# Reshaping a minibinder against interleukin-2

A phenylalanine in a loop of interleukin-2 offers an aromatic ring in a site otherwise rich in charged side chains. A two-helix minibinder is modelled against this surface. All structures and binding effects here are computed, so experiments might show something different.

Target: MYKVQLLSCIALTLALLTSSAPTSSSTKETQEQLDQLLLDLQVLLKGVNDYKNSKLSRMLTFKFYMPKKVTELKHLQCLEEELKPLEEVLNLAQGKNSHGGNTRESISNINVTVLKLKGSETFMCEYDETVTIVEFLNRWITFCQSIISASSS

Starting binder: GPSPEEEERIERRYQRELSELQEDYFEARKAADGNREAQEEILEEAIEEWAKLEEAVDEALAQ

Predicted complex (target, then binder):
């Protein structure tokens, strides 16, 4: 009776220690989510650049908010807040060109990925400037590349 | 259809009107900071106005 109870306590303690071991899966999952976000942003930028070469590329002059500083994952709150404007602008452009549109799917994927990456911390975006859609996408791509690079070193 | 000079005048007018629309949009959106429903309404109105500008340009260029 006494020895059996002691072994049960030891086994339970070992289970707790193994479950609390550092997990590389959360770091790996974050890296995979950043790679996915980077890919989705690059797909949108390619689509915008292909669209820019048409006579109907006037949509490319519409501006988006860009925050002062984008250096941490929590700053993705500011990307999340611009996803609705981004979607509406791209939907308007697609209606004029009749391109096969994966824009809604790409925006939905970005939204899900951003929510996972930014975490649960409340962050108040302080917007500093407005930028074109091309500049907007390039800056968020650069952000992803910067975080990925910092993680890899 | 319009001459190259007329096309340039049409495009410049469009860019001016779009710039004014965007300024109004950003002012209204900033004033509605913290109110997601109001910001979405402001965006919808801006997109509708932009669509009207696009139709006006297309009609002018088609003449």
């Amino acid at each position: 009776m006494y020895k059996v109870q002691l072994l049960s306590c030891i086994a339970l303690t070992l289970a707790l220690l193994t479950s609390s071991a550092p997990t590389s899966s959360s770091t790996k999952e974050t890296q995979e989510q950043l790679d996915q976000l980077l890919l989705d942003l690059q797909v949108l930028l390619k689509g915008v650049n292909d669209y820019k070469n048409s006579k109907l590329s006037r949509m490319l002059t519409f501006k988006f908010y860009m925050p002062k500083k984008v250096t941490e994952l929590k700053h993705l709150q500011c990307l999340e807040e611009e996803l609705k404007p981004l979607e509406e602008v791209l939907n308007l452009a697609q209606g004029k060109n009749s391109h096969g549109g994966n824009t809604r799917e790409s925006i939905s994927n970005i939204n899900v990925t951003v929510l996972k990456l930014k975490g649960s911390e409340t962050f108040m975006c302080e917007y500093d400037e407005t930028v074109t859609i091309v500049e907007f996408l390039n800056r968020w791509i650069t952000f992803c590349q910067s975080i990925i690079s910092a993680s890899s070193s | 259809g319009p001459s190259p000079e007329e096309e340039e005048r049409i495009e410049r007018r469009y860019q001016r009107e779009l710039s004014e629309l965007q300024e109004d949009y950003f002012e209204a959106r900033k004033a509605a900071d913290g109110n997601r429903e109001a910001q979405e309404e402001i965006l919808e109105e801006a997109i509708e106005e932009w669509a009207k500008l696009e139709e006006a340009v297309d009609e002018a260029l088609a003449q």

Each round changes the reference, the best design so far. Changed residues belong to the binder, and their contact partners to the target. Binder positions discussed from 11 to 30 lie in the first helix, 33 in the loop, and those from 36 onward in the second helix.

## Round 1: p.Ile47Met, p.Asp58Arg, p.Leu61Val

Q: Ile47 rests on target Glu88 and Val89. Asp58 forms a salt bridge with target Arg58, which Leu61 grazes. What do these changes do?

A: Predicted binding is essentially unchanged, and the reference stays. Met47 adds target Phe62, while the other two disengage. The bridge may be dispensable, or the added packing may compensate.

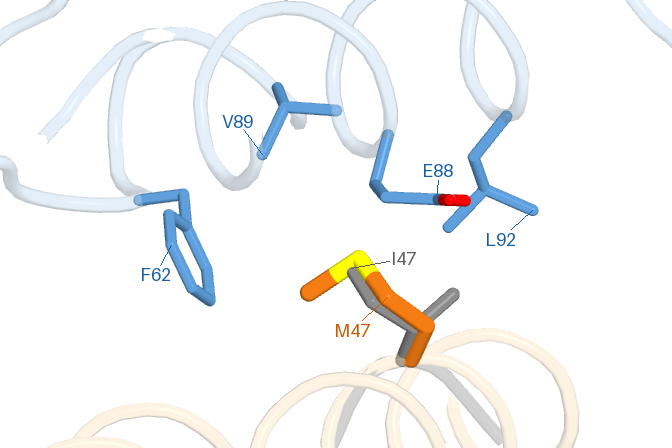
p.Ile47Met, old side chain gray and new orange, with target Phe62, Glu88 and Val89 in blue. The close-ups each come from a single predicted structure, whose polar contacts are dashed; the discussion ignores those that don't recur across predictions.

## Round 2: p.Ile47Ser, p.Glu54Asp, p.Asp58Trp

Q: Ile47 meets target Glu88 and Val89, and both acids pair with target Arg58. What follows?

A: Predicted affinity decreases. Asp54 keeps its bridge and Trp58 reaches target Lys55, but Ser47 makes only faint contact. Lost hydrophobic bulk is one plausible cause.

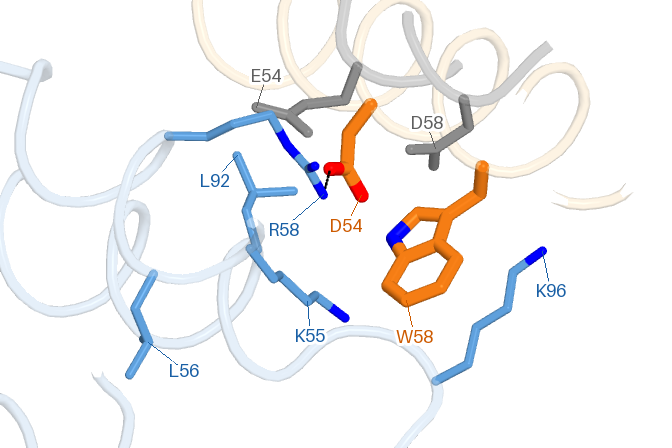
p.Glu54Asp and p.Asp58Trp with target Lys55 and Arg58.

## Round 3: p.Tyr25Ile, p.Ala51Ile, p.Glu54Gln

Q: Tyr25 lies against target Phe62, Ala51 brushes Leu92, and Glu54 bridges to Arg58. How do their replacements fare?

A: They are computed to be strongly unfavorable. No reliable complex emerges, so the lost ring, added bulk and lost charge all remain suspects.

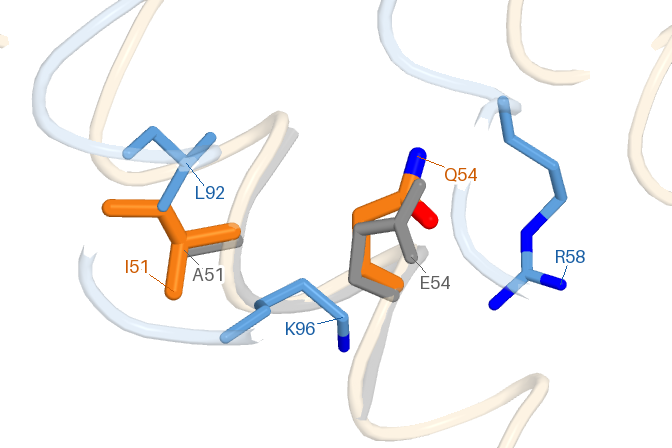
p.Glu54Gln and p.Ala51Ile overlaid on the reference pose, with target Arg58 and Leu92.

## Round 4: p.Arg36Glu, p.Ile47Val, p.Asp58Ile

Q: Arg36 grazes target Glu80, Ile47 covers Glu88 and Val89, and Asp58 pairs with Arg58. What is the effect?

A: The changes are expected to hurt. Glu36 has no stable partner, and Val47 and Ile58 only skim the target. Valine, like serine, may be too short here.

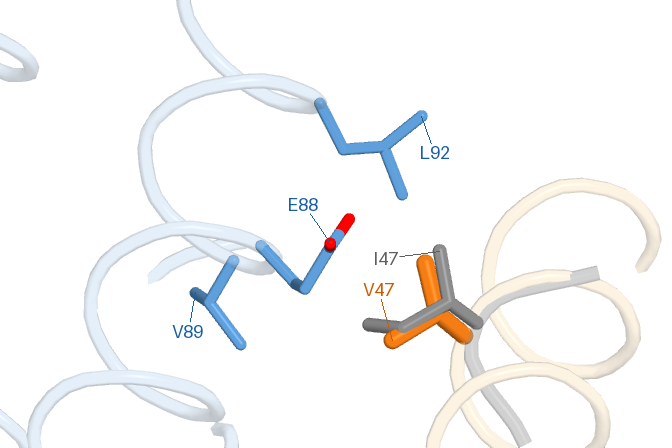
p.Ile47Val with target Glu88, Val89 and Leu92.

## Round 5: p.Gln15Ser, p.Arg36Lys, p.Val57Ala

Q: Gln15 and Arg36 lightly touch target Thr61 and Glu80, respectively, and Val57 leans on Arg58. What do smaller residues do?

A: Predicted affinity holds about level, and the reference stays. These contacts fade while binder Ala51 settles against target Leu92, suggesting small or offset losses.

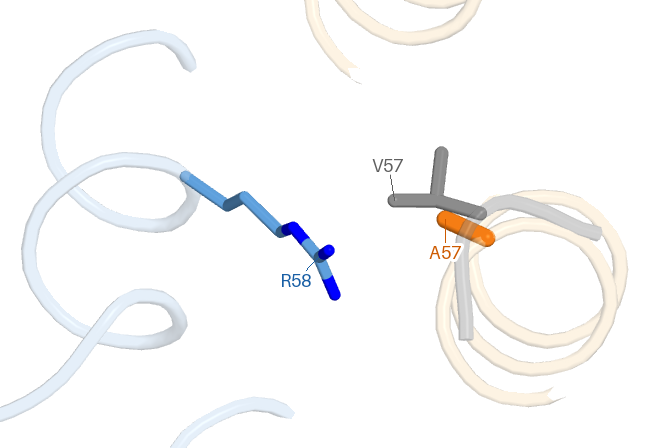
p.Val57Ala with target Arg58.

## Round 6: p.Phe26Leu, p.Arg29His

Q: Phe26 spans target Lys63, Phe64, Tyr65 and Thr130. Arg29 touches Tyr65 and bridges to Glu82. What happens?

A: Predicted binding is greatly reduced, with no trustworthy placement. Histidine, shorter and mostly neutral, probably cannot sustain the bridge, though neither change is tested alone.

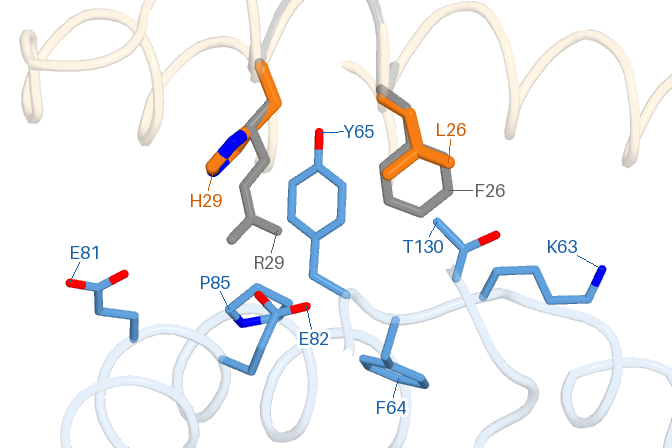
p.Phe26Leu and p.Arg29His overlaid on the reference pose, with target Tyr65 and Glu82.

## Round 7: p.Leu18Arg, p.Phe26Leu

Q: Leu18 skims target Arg58, Thr61 and Phe62, while Phe26 covers the patch around Tyr65. How does this pairing fare?

A: Predicted affinity increases, making this the reference. Leu26 contacts target Tyr65 and Thr130, and its backbone hydrogen-bonds to Tyr65. Arg18 lies against target Arg58 despite their like charges, and binder Arg36 gains a bridge to Glu80. The new polar contacts may contribute. Leucine's acceptance here points to histidine as round 6's problem.

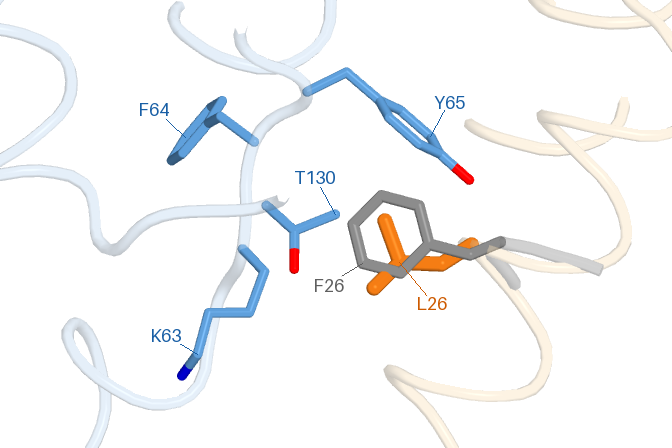
p.Phe26Leu with target Lys63, Phe64, Tyr65 and Thr130.

## Round 8: p.Arg29Lys, p.Ile47His, p.Leu61Val

Q: Arg29 engages target Tyr65 and Glu82, Ile47 meets Glu88, and Leu61 grazes Arg58. What results?

A: The set is computed to be unfavorable. Lys29 keeps both partners, His47 hydrogen-bonds to target Glu88 and touches Leu92, and Val61 loses only a marginal contact. The contacts do not explain the decline.

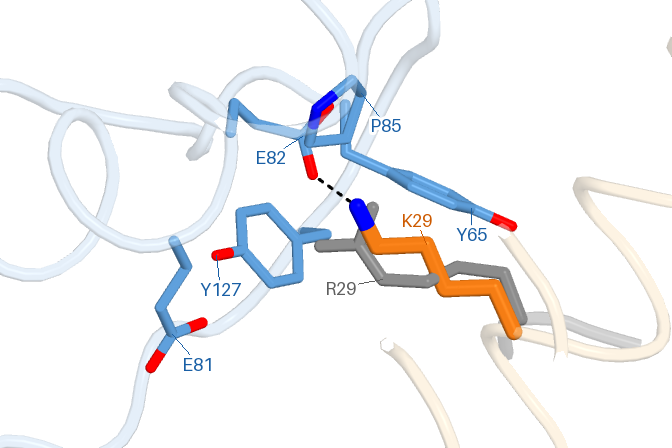
p.Arg29Lys with target Tyr65 and Glu82.

## Round 9: p.Asp33Gln, p.Ile42Leu, p.Ile47Leu

Q: Asp33 and Ile42 lack stable partners, while Ile47 rests on target Glu88. Does replacing them matter?

A: Predicted binding is improved, and all three carry forward. Gln33 reaches target Met124 and Tyr127 and hydrogen-bonds to the Cys125 backbone. Leu47 fits against Phe62, Glu88 and Leu92, while Leu42 remains unengaged. Binder Arg29 also gains a hydrogen bond to the Glu81 backbone. The broader interface probably accounts for the gain.

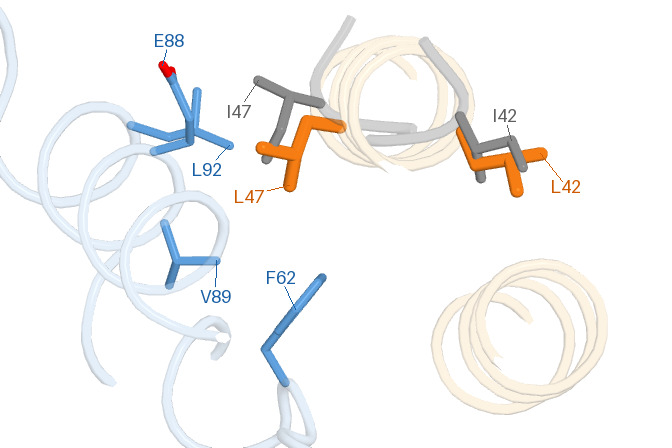
p.Ile47Leu and p.Ile42Leu with target Phe62, Glu88 and Leu92.

## Round 10: p.Gln22Asn, p.Arg36Lys, p.Glu54Asp

Q: Gln22 hydrogen-bonds to the target backbone at Thr61 and Lys63. Arg36 bridges to Glu80, and Glu54 to Arg58. What does shortening each do?

A: Predicted binding hardly moves, so the reference stands. Asn22 keeps the Lys63 bond and Asp54 its bridge, while Lys36 disengages. The Glu80 bridge appears optional.

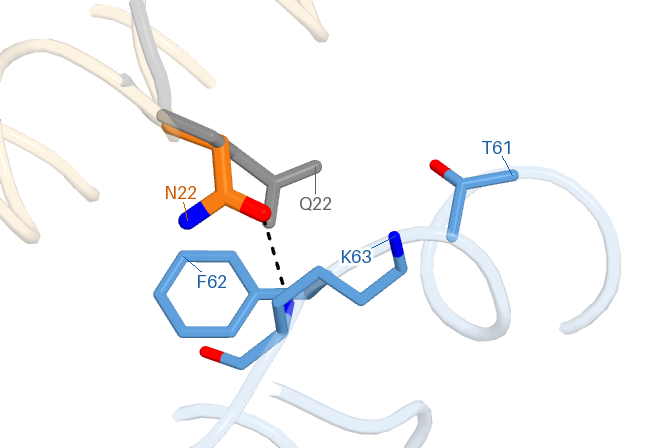
p.Gln22Asn with target Thr61, Phe62 and Lys63.

## Round 11: p.Lys30Leu, p.Glu40Asp, p.Ala51Ser

Q: Lys30 lies on target Tyr65 and Glu40 on Lys84, while Ala51 has no stable partner. What is the outcome?

A: The changes are expected to help and join the reference. Leu30 contacts both target Tyr65 and Tyr127, while Asp40 and Ser51 only brush the surface. A nonpolar side chain against two aromatic rings is the likeliest benefit.

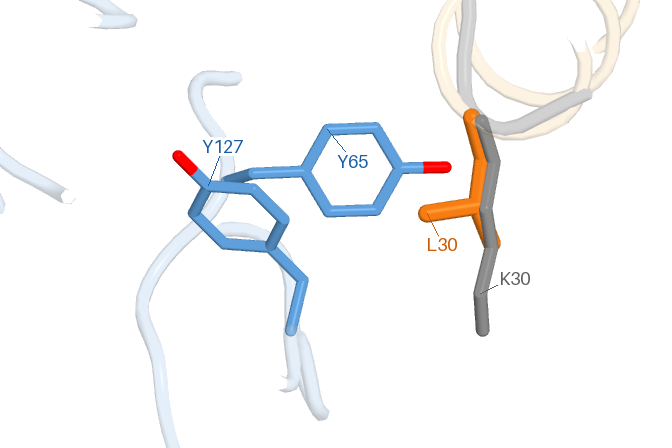
p.Lys30Leu with target Tyr65 and Tyr127.

## Round 12: p.Gln22Tyr, p.Ser51Phe, p.Asp58Trp

Q: Gln22 bonds to target Thr61 and Lys63, Ser51 grazes Leu92, and Asp58 pairs with Arg58. How do aromatics fare?

A: Predicted affinity falls. All three rings find new partners, but the Gln22 bond to Thr61, the Asp58 bridge and binder Leu26's backbone bond disappear. The bulk may shift the binder out of register.

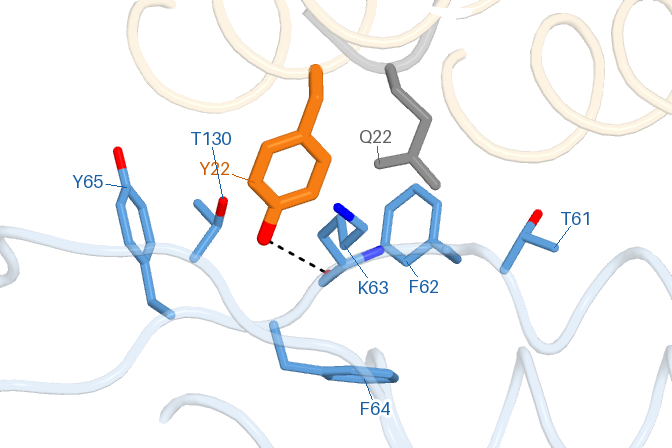
p.Gln22Tyr with target Phe62, Lys63 and Thr130.

## Round 13: p.Arg29Asn, p.Leu30Ile, p.Glu54Tyr

Q: Arg29 engages target Glu81, Glu82 and Pro85, Leu30 meets Tyr65 and Tyr127, and Glu54 pairs with Arg58. What follows?

A: Predicted binding is sharply reduced. Ile30 keeps both tyrosines, Asn29 touches only Tyr65, and Tyr54 meets Arg58 and bonds to Thr61. Losing the salt bridges probably outweighs these contacts.

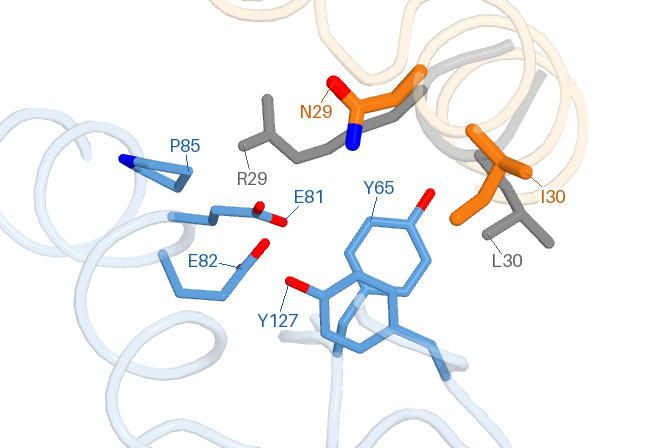
p.Arg29Asn and p.Leu30Ile with target Tyr65, Glu82 and Tyr127.

## Round 14: p.Glu11Tyr, p.Tyr25Trp, p.Asp40Glu

Q: Glu11 bridges to target Arg58, Tyr25 meets Phe62, and Asp40 skims Lys84. What do larger residues do?

A: They are expected to hurt badly, and the binder cannot be placed reliably. Earlier references carry Glu40, so suspicion falls on tryptophan's bulk or the lost Glu11 charge.

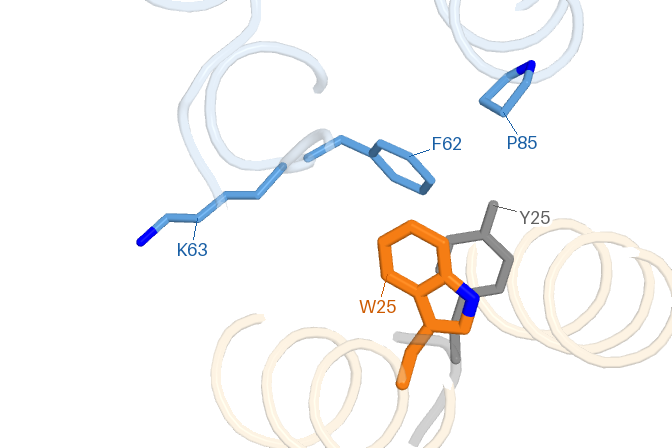
p.Tyr25Trp with target Phe62, Lys63 and Pro85.

## Round 15: p.Tyr25Phe, p.Leu30Val, p.Val57Ala

Q: Tyr25 contacts target Phe62, Leu30 spans Tyr65 and Tyr127, and Val57 meets Arg58. What does trimming them do?

A: Predicted affinity drops steeply. Phe25 loses stable contact, Val30 keeps only Tyr65, and Ala57 scarcely reaches Arg58. Since round 5 tolerates Ala57, the other two changes seem likelier causes.

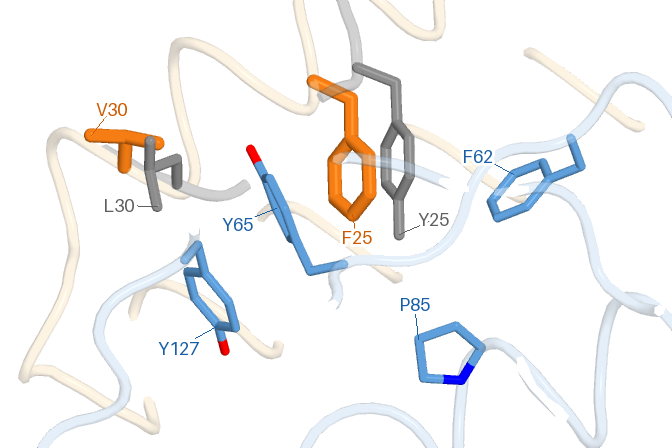
p.Leu30Val and p.Tyr25Phe with target Phe62, Tyr65 and Tyr127.

## Round 16: p.Gln15Ala, p.Gln22Asn, p.Gln39Glu

Q: Of these glutamines, only Gln22 steadily engages the target, at Thr61 through Lys63. What happens?

A: The set is computed to be roughly neutral and is not kept. Asn22 again holds the Lys63 backbone bond, which apparently suffices, and the others stay unengaged.

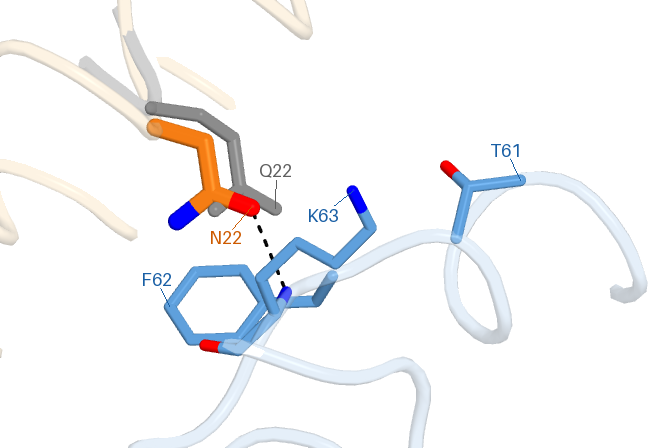
p.Gln22Asn with target Thr61, Phe62 and Lys63.

## Round 17: p.Arg29Pro, p.Gln33Ile, p.Arg36Gln

Q: Arg29 and Arg36 bridge to target Glu82 and Glu80, respectively, and Gln33 bonds to Cys125. What is the effect?

A: Predicted binding is much reduced, leaving no dependable complex. The changes remove the groups making those contacts, and proline may also distort the first helix.

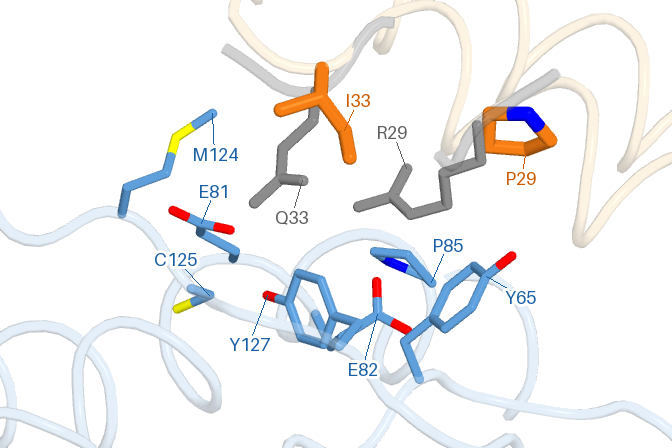
p.Arg29Pro and p.Gln33Ile overlaid on the reference pose, with target Glu82, Cys125 and Tyr127.

## Round 18: p.Leu26Phe, p.Glu27Lys, p.Leu30Arg

Q: Both leucines rest on target Tyr65, which Glu27 grazes, and Leu30 also reaches Tyr127. What results?

A: The combination is computed to be highly unfavorable. Phe26 adds target Phe64, Lys27 is unengaged, and Arg30 bonds to Tyr65 but leaves Tyr127. Binder Gln33 loses its Cys125 bond, so a loosened fit near the loop may be responsible.

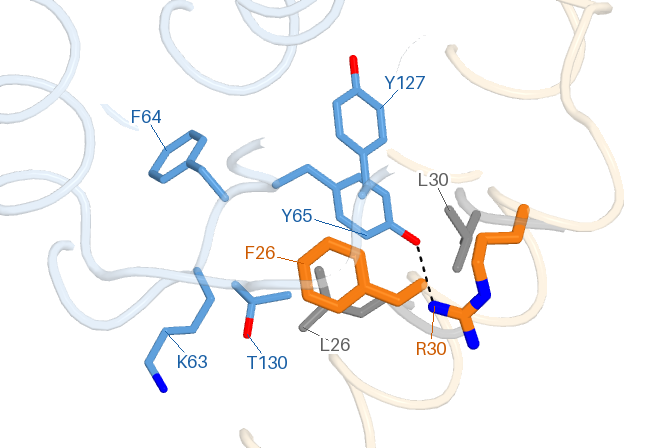
p.Leu26Phe and p.Leu30Arg with target Phe64, Tyr65 and Tyr127.

## Round 19: p.Tyr25Ile, p.Leu30Tyr, p.Arg36Glu

Q: Tyr25 meets target Phe62, Leu30 covers Tyr65 and Tyr127, and Arg36 pairs with Glu80. How does this variant fare?

A: Predicted affinity decreases greatly, and the placement is uncertain. Losing Tyr25, crowding at position 30 and repulsion from target Glu80 could each contribute.

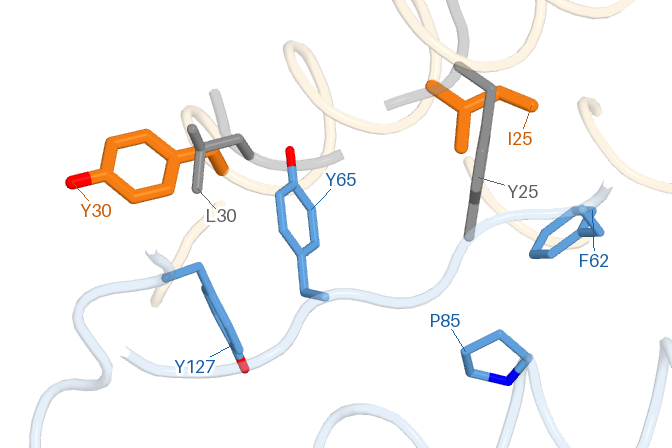
p.Leu30Tyr and p.Tyr25Ile with target Phe62, Tyr65 and Tyr127.

## The resulting design

The best design comes from round 11 and combines the changes of rounds 7, 9 and 11. Its predicted binding is far better than the starting binder's, with a confidently modelled interface.

Final binder: GPSPEEEERIERRYQRERSELQEDYLEARLAAQGNREAQDELLEEALEEWSKLEEAVDEALAQ

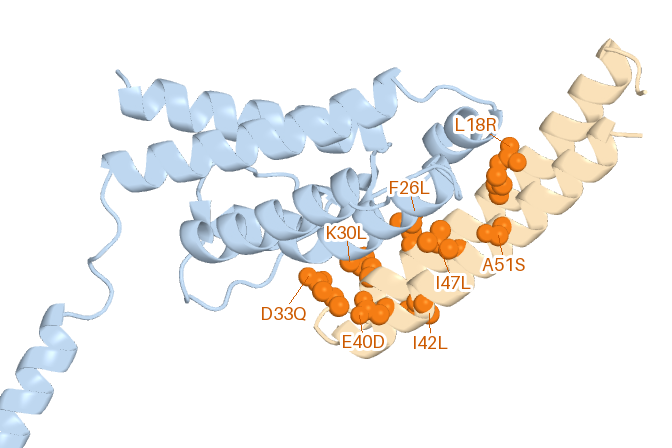
The final complex, target pale blue and binder pale orange, with side chains that differ from the start as orange spheres.

## What this target wants

The predictions favor nonpolar packing from the binder's Tyr25 and Leu47 on target Phe62, and from Leu26 and Leu30 on target Tyr65, with Leu30 also reaching Tyr127. Binder Leu43 and Trp50 add packing but are never varied.

Around this core, they favor binder Arg29 facing target Glu82, acids at binder positions 11 and 54 facing target Arg58, and amide side chains at 22 and 33 that hydrogen-bond to the target backbone.

They disfavor replacing Tyr25, small or polar residues at 47, uncharged residues at 29, valine, arginine or tyrosine at 30, and aromatics added together at 22, 51 and 58. Because the changes come in groups, each single-position preference remains an inference.